Researcher: The target is a dinitrogenase iron-molybdenum cofactor biosynthesis domain-containing protein from unclassified Acidobacteriota.

Target sequence: MMLKIAVPTVGGSFSAHFGGADRFAFFEVDDQTRRIVSSTSAAPPPHEQGSFPTWLKEQGCHVILAGGMGPRAVAMLEGFGIRAVVGIAGDRPEAVVQDFLEDRLSASGEPCHDHGAHGCGQHGA

Starting binder: SEEEEELEKLRLPLFILTLVLRYQIRNARAGRGFDRRRFRRLRRDYRRIAREYRRKLREYRRNNQ

Predicted starting complex, target first:
Amino acid sequence: MMLKIAVPTVGGSFSAHFGGADRFAFFEVDDQTRRIVSSTSAAPPPHEQGSFPTWLKEQGCHVILAGGMGPRAVAMLEGFGIRAVVGIAGDRPEAVVQDFLEDRLSASGEPCHDHGAHGCGQHGA
Amino acid sequence: SEEEEELEKLRLPLFILTLVLRYQIRNARAGRGFDRRRFRRLRRDYRRIAREYRRKLREYRRNNQ
């Protein structure tokens, strides 16, 4: 079975805001090996109430990984059977997906310089 | 077979829910907000789908012995 994971992007980088995305990256993952086997991207329709969740349903994705997302959008996605994972910080879309698959993803990303006392057990190299 | 496809359709949401539930626990450990109501809802979904998967697996075994 192929798991399809969506990630909002702006200029090719992970977007902090679901509704601000200019494109979505879609990663197909083999659920047995947990490997990304392919990726595509597509431009969503104009951002209107409910347009992004409805369009994501049509794209056949199972999971969306996002930073900020309004509660109405979360509710719509969950009503369509799409799991919303929110509070994520990151830069490279593929790296965010890989970290999710390998149980390394933590909320908000953990910037070492700004959060020195908490959530940054590894030094910044 | 059609029966095997039905089992795979249930296995995928279980895989997804495992990943999402683990993320929520890691979020709590990282000192970020932990939404207990959402976590309990996700766990209920997991249990419901797991019960259906086990039921269909028993049916598959009976039909293919």

Modeller: All structures and binding effects here are computed estimates that only experiments could confirm.

Researcher: Is predicted binding lost with E8P/I16G/L17I/L19A in the binder?

Modeller: Yes, it declines sharply, and the variant has no reliable placement. These first-helix positions originally touch the target: E8 at M1, I16 at L3, H62, V63 and R83, L17 at R83, and L19 at F100 and L101. Glycine and alanine remove hydrophobic bulk and proline can disrupt a helix, but no single change can be blamed.

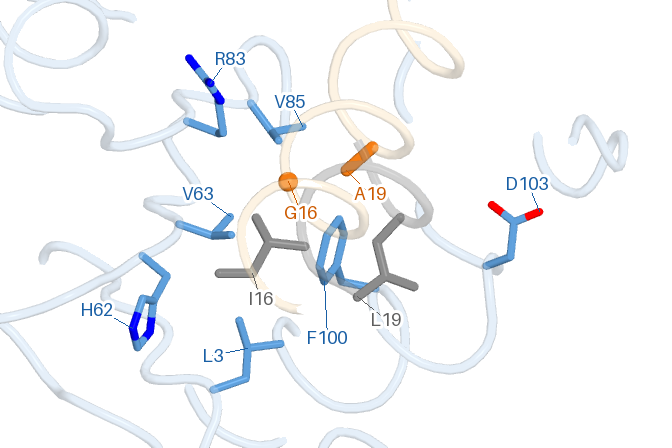
I16G and L19A near target L3, V63, R83 and F100, with old side chains gray, new ones orange and target residues blue. Each close-up shows one of several predicted models, with close polar atoms joined by dashes; a bond that most other predictions lack is treated as absent in the text.

Researcher: Tell me if R41K compromises modelled binding.

Modeller: No, it's essentially intact. This second-helix arginine has no steady target contact, and lysine sits near the target's similarly charged R83 at no evident cost. R41 stays.

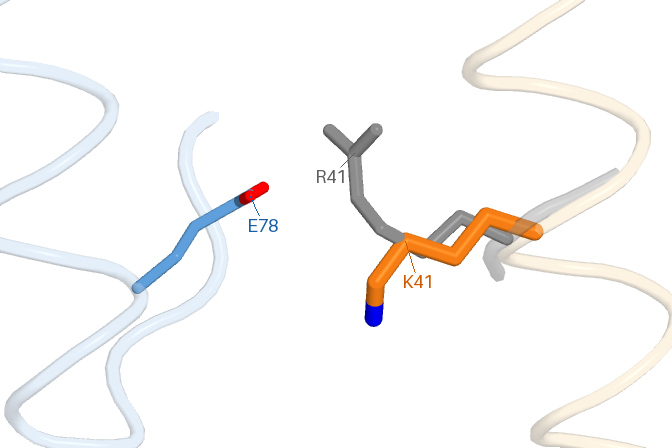
R41K with target E78.

Researcher: Does Y23L compromise predicted binding relative to the best design so far?

Modeller: Yes, it does. The first-helix tyrosine lies against target V85, I88 and L105 through A107, and hydrogen-bonds to the V86 backbone. Leucine only grazes V85, I88 and S106, probably because it is shorter, and its side chain cannot hydrogen-bond.

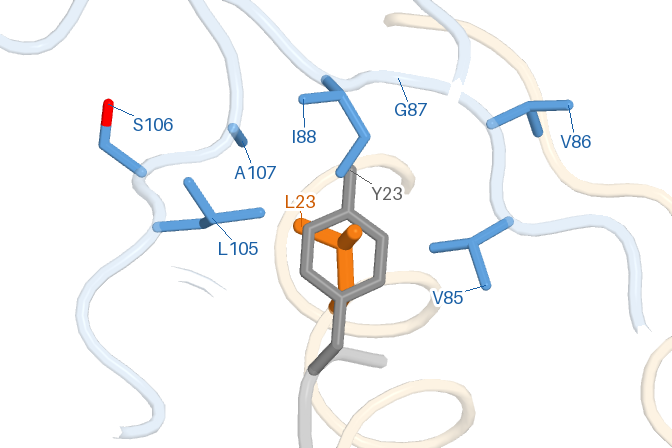
Y23L amid target V85, V86, I88 and L105 through A107.

Researcher: Is binding lost in the model with L17W/R22D/R32W/R38Y?

Modeller: Yes, it falls steeply, leaving no dependable complex. Beforehand, L17 meets target R83, the loop's R32 meets target A107, and R22 and R38 form salt bridges with target D103 and E78. Removing both bridges and putting an acid near D103 could hurt, though the effects are inseparable.

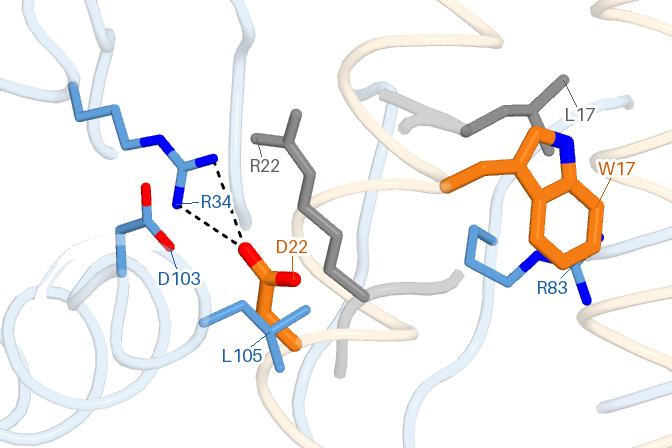
R22D and L17W with target R34, R83 and D103.

Researcher: Tell me if R26W compromises predicted binding.

Modeller: Yes, it's compromised. This first-helix arginine hydrogen-bonds to the target backbone at D103 and L105. Tryptophan instead rests against target L105, A107 and S108, which apparently cannot replace those bonds.

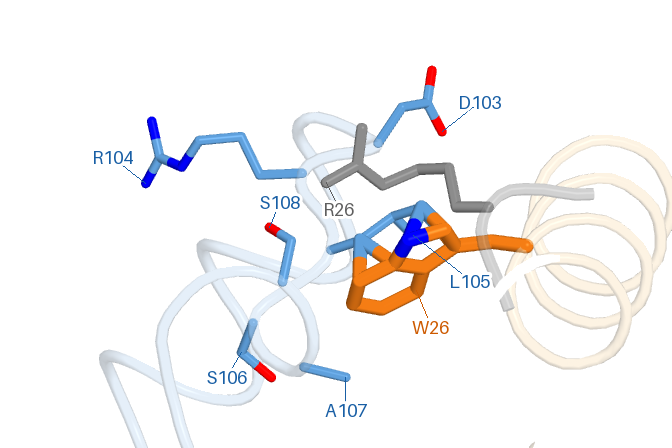
R26W beside the target loop from D103 to S108.

Researcher: Does I16H compromise modelled binding against the best design so far?

Modeller: Yes, severely, and the binder's position becomes uncertain. Isoleucine nestles among target L3, H62, V63 and R83. A flat, polar ring probably fits poorly against the hydrophobic leucine and valine.

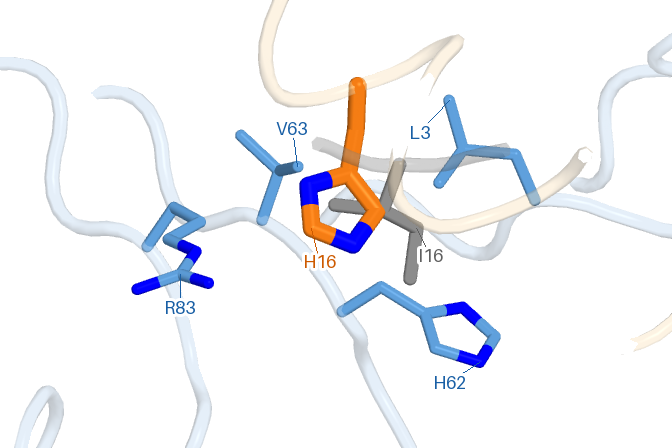
I16H among target L3, H62, V63 and R83.

Researcher: Is predicted binding lost with Q24M?

Modeller: No, it's gained, and M24 is carried forward. Neither residue at this first-helix position steadily touches the target. Binder R22 no longer sits close to the similarly charged target R34, but the contacts offer no firm explanation.

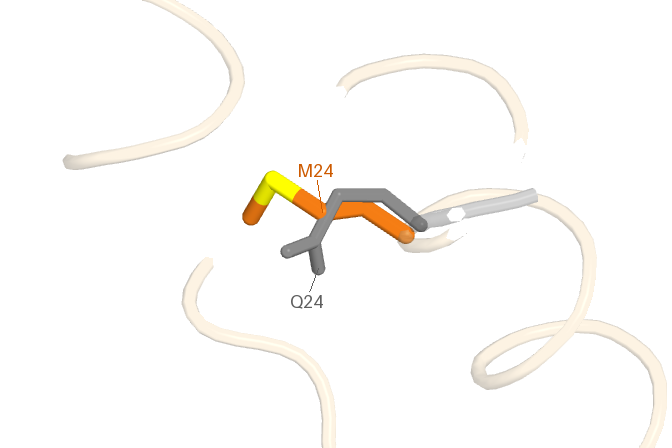
Q24M, with no target residue close enough to draw.

Researcher: Tell me if D45E compromises computed binding.

Modeller: Yes, it weakens it. Both acids reach from the second helix to form a salt bridge with target R83, so the contacts don't explain the decline. The shorter aspartate may simply fit the spacing better.

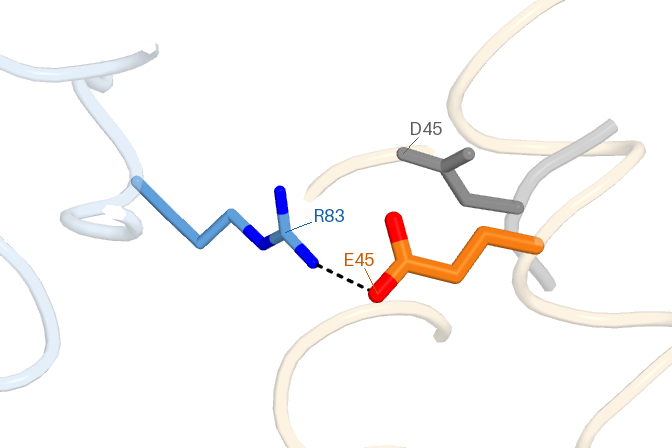
D45E with target R83.

Researcher: Does Y23N compromise predicted binding relative to the best design so far?

Modeller: Yes, it does. Asparagine retains target V85 and the V86 backbone bond, and picks up F100, but loses L105 and S106. Binder R26 also loses its backbone bonds. Together with Y23L, this suggests the ring's reach matters as well as hydrogen bonding.

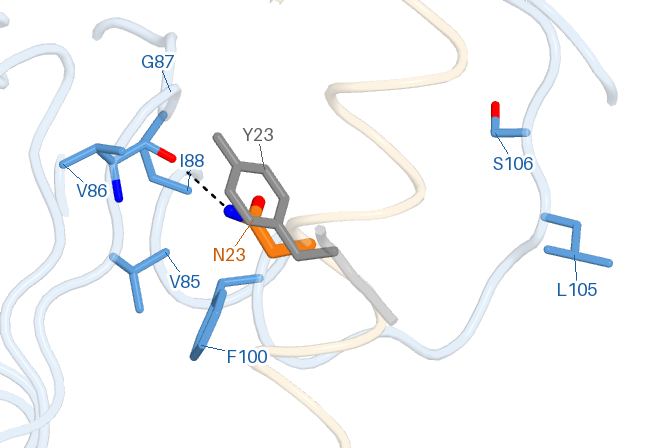
Y23N near target V85, V86, F100, L105 and S106.

Researcher: Is modelled binding lost with E3Q/P13G/R40E/R43A?

Modeller: No, it improves, and all four changes are kept. Positions 3 and 13 lie in the first helix, 40 and 43 in the second, and none steadily contacts the target before or after. Removing a helical proline or shifting charge might help indirectly, but none earns individual credit. Binder R22 returns near target R34, so that repulsion seems minor.

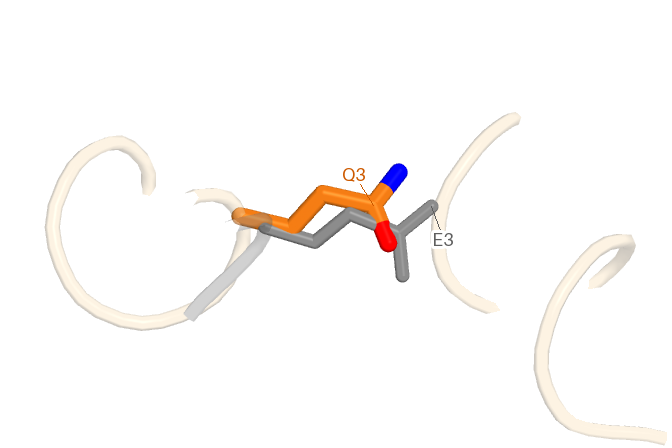
E3Q, with the old binder overlaid on the new pose and no target residue close enough to draw.

Researcher: Tell me if L19I compromises predicted binding.

Modeller: No, it's about level, and L19 stays. Leucine touches target F100 and L101, while isoleucine touches F100 and D103. Binder L12 and F15 shed some contacts, but a similarly sized hydrophobe seems acceptable here.

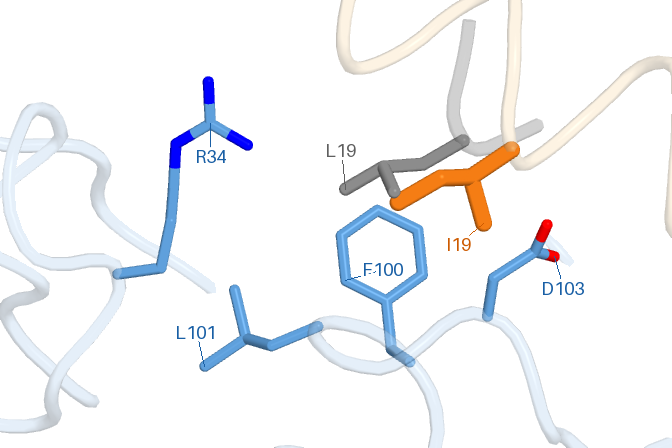
L19I beside target F100, L101 and D103.

Researcher: Does L17Q compromise computed binding against the best design so far?

Modeller: Yes, it weakens it. Leucine leans against target R83, whereas glutamine hydrogen-bonds to it. Binder R22 switches its salt bridge from target D103 to E102, and binder Y23 loses its V86 bond. Nonpolar contact with the arginine may position the helix better.

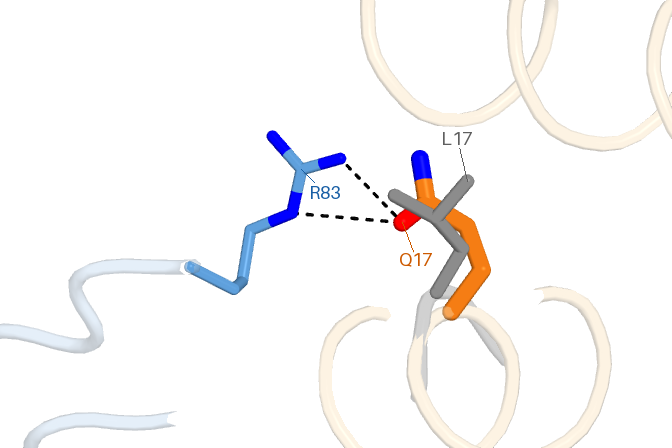
L17Q with target R83.

Researcher: Is predicted binding lost with R26A?

Modeller: Yes, it declines. Arginine now provides a salt bridge to target D103 as well as the D103 and L105 backbone bonds, while alanine merely touches L105. With tryptophan also falling short, the loop appears to favor a long, positive hydrogen-bond donor.

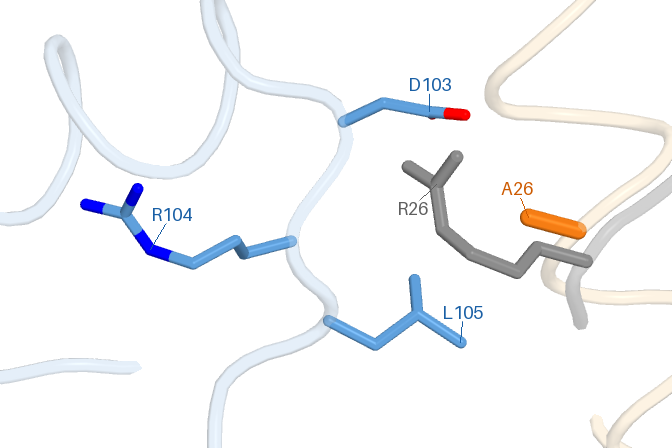
R26A beside target D103, R104 and L105.

Researcher: Tell me if E8A compromises modelled binding.

Modeller: It doesn't; it strengthens it, and A8 is kept. Glutamate only brushes target M1, and alanine brushes M1 and D31. Binder L19 and R22 gain contact with target D103, while L12 and F15 lose some contacts. Alanine may help by favoring the helix or removing negative charge near target D31.

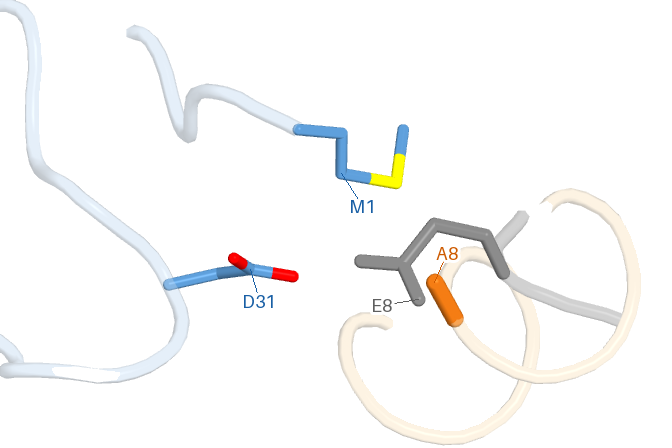
E8A near target M1 and D31.

Researcher: Does G13Q/L19I/Y23N/Y53F compromise predicted binding relative to the best design so far?

Modeller: Yes, it does. Position 13 and the second helix's position 53 remain without steady target contacts. I19 keeps target F100 but loses L101 and D103, and N23 keeps V85 and the V86 bond but loses L105 through A107. Y23N is the likeliest cause, given its earlier decline alone, though the others may contribute.

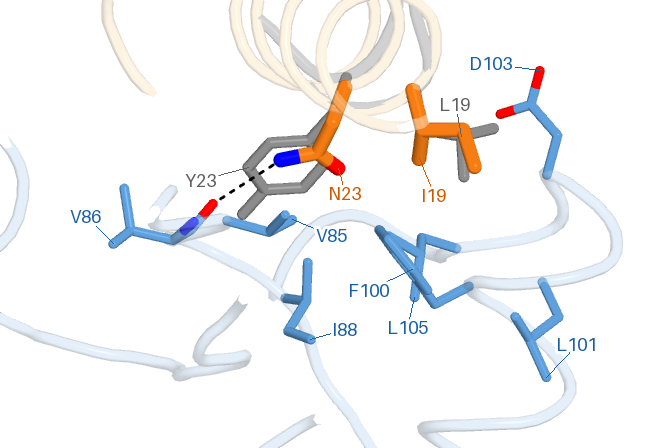
Y23N and L19I near target V85, V86, F100 and L105.

Researcher: Is computed binding lost with R22W/R26Y/N27R/R32Q?

Modeller: Yes, it drops heavily, with no trustworthy arrangement of the pair. Beforehand, R22 and R26 both form salt bridges with target D103, N27 skims target A107, and R32 hydrogen-bonds to target S108 and the E110 backbone. Stripping these arginines plausibly releases that loop, but their shares are unknown.

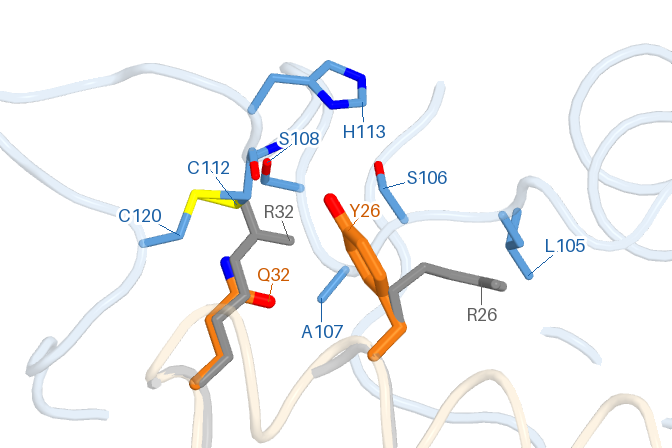
R32Q and R26Y near target L105 through S108, with the variant overlaid on the earlier design's pose.

Researcher: Tell me if R38K compromises predicted binding.

Modeller: Yes, it's compromised. From the second helix, lysine preserves the salt bridge to target E78 and the A84 backbone bond, but loses arginine's close packing against V74 and E78. Binder R22 also loses its bridge to target D103. Arginine's broad, flat tip may matter beyond its charge.

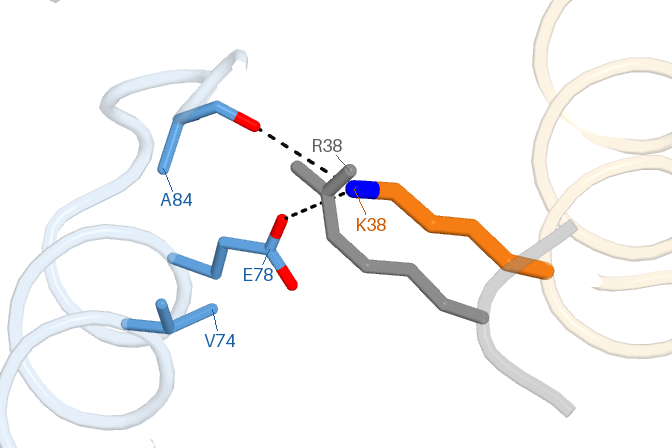
R38K with target V74, E78 and A84.

Researcher: Does F15W compromise modelled binding against the best design so far?

Modeller: No, it roughly matches it, and F15 stays. This first-helix phenylalanine touches target R34 and L101, and tryptophan adds L3 and D31. There seems to be room for a larger ring, without a clear benefit.

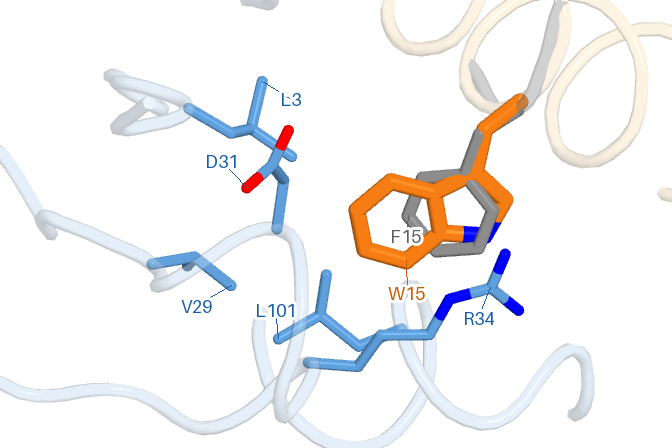
F15W among target L3, D31, R34 and L101.

Researcher: Which design is best overall?

Modeller: The one carrying E3Q/E8A/P13G/Q24M/R40E/R43A, predicted to bind far better than the start, with a confidently modelled interface.

Final binder: SEQEEELAKLRLGLFILTLVLRYMIRNARAGRGFDRRRFERLARDYRRIAREYRRKLREYRRNNQ

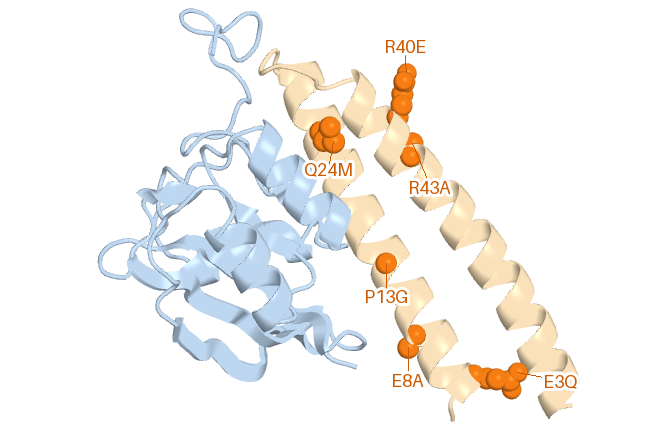
The final complex, with the target pale blue, the binder pale orange and side chains that differ from the start as orange spheres.

Researcher: What does this target want from a binder?

Modeller: The predictions favor a hydrophobic first-helix face, with binder L12, F15, I16, L17, L19 and V20 covering target L3, V63, R83, F100 and L101. Tryptophan at 15 and isoleucine at 19 are tolerated. Tyrosine at 23 combines reach with a bond to the target's V86 backbone.

Around that face, they favor binder arginines at 22, 26 and 32 along the target loop from D103 to E110, though only 26 is tested alone. The second helix offers R38 to target E78, and L42 and D45 to target R83.

They disfavor polar replacements at 16 or 17, smaller residues at 23, tryptophan or alanine at 26, and even the conservative R38K and D45E. The predicted gains all come from positions with little or no target contact, which argues for preserving the central contacts and varying their surroundings.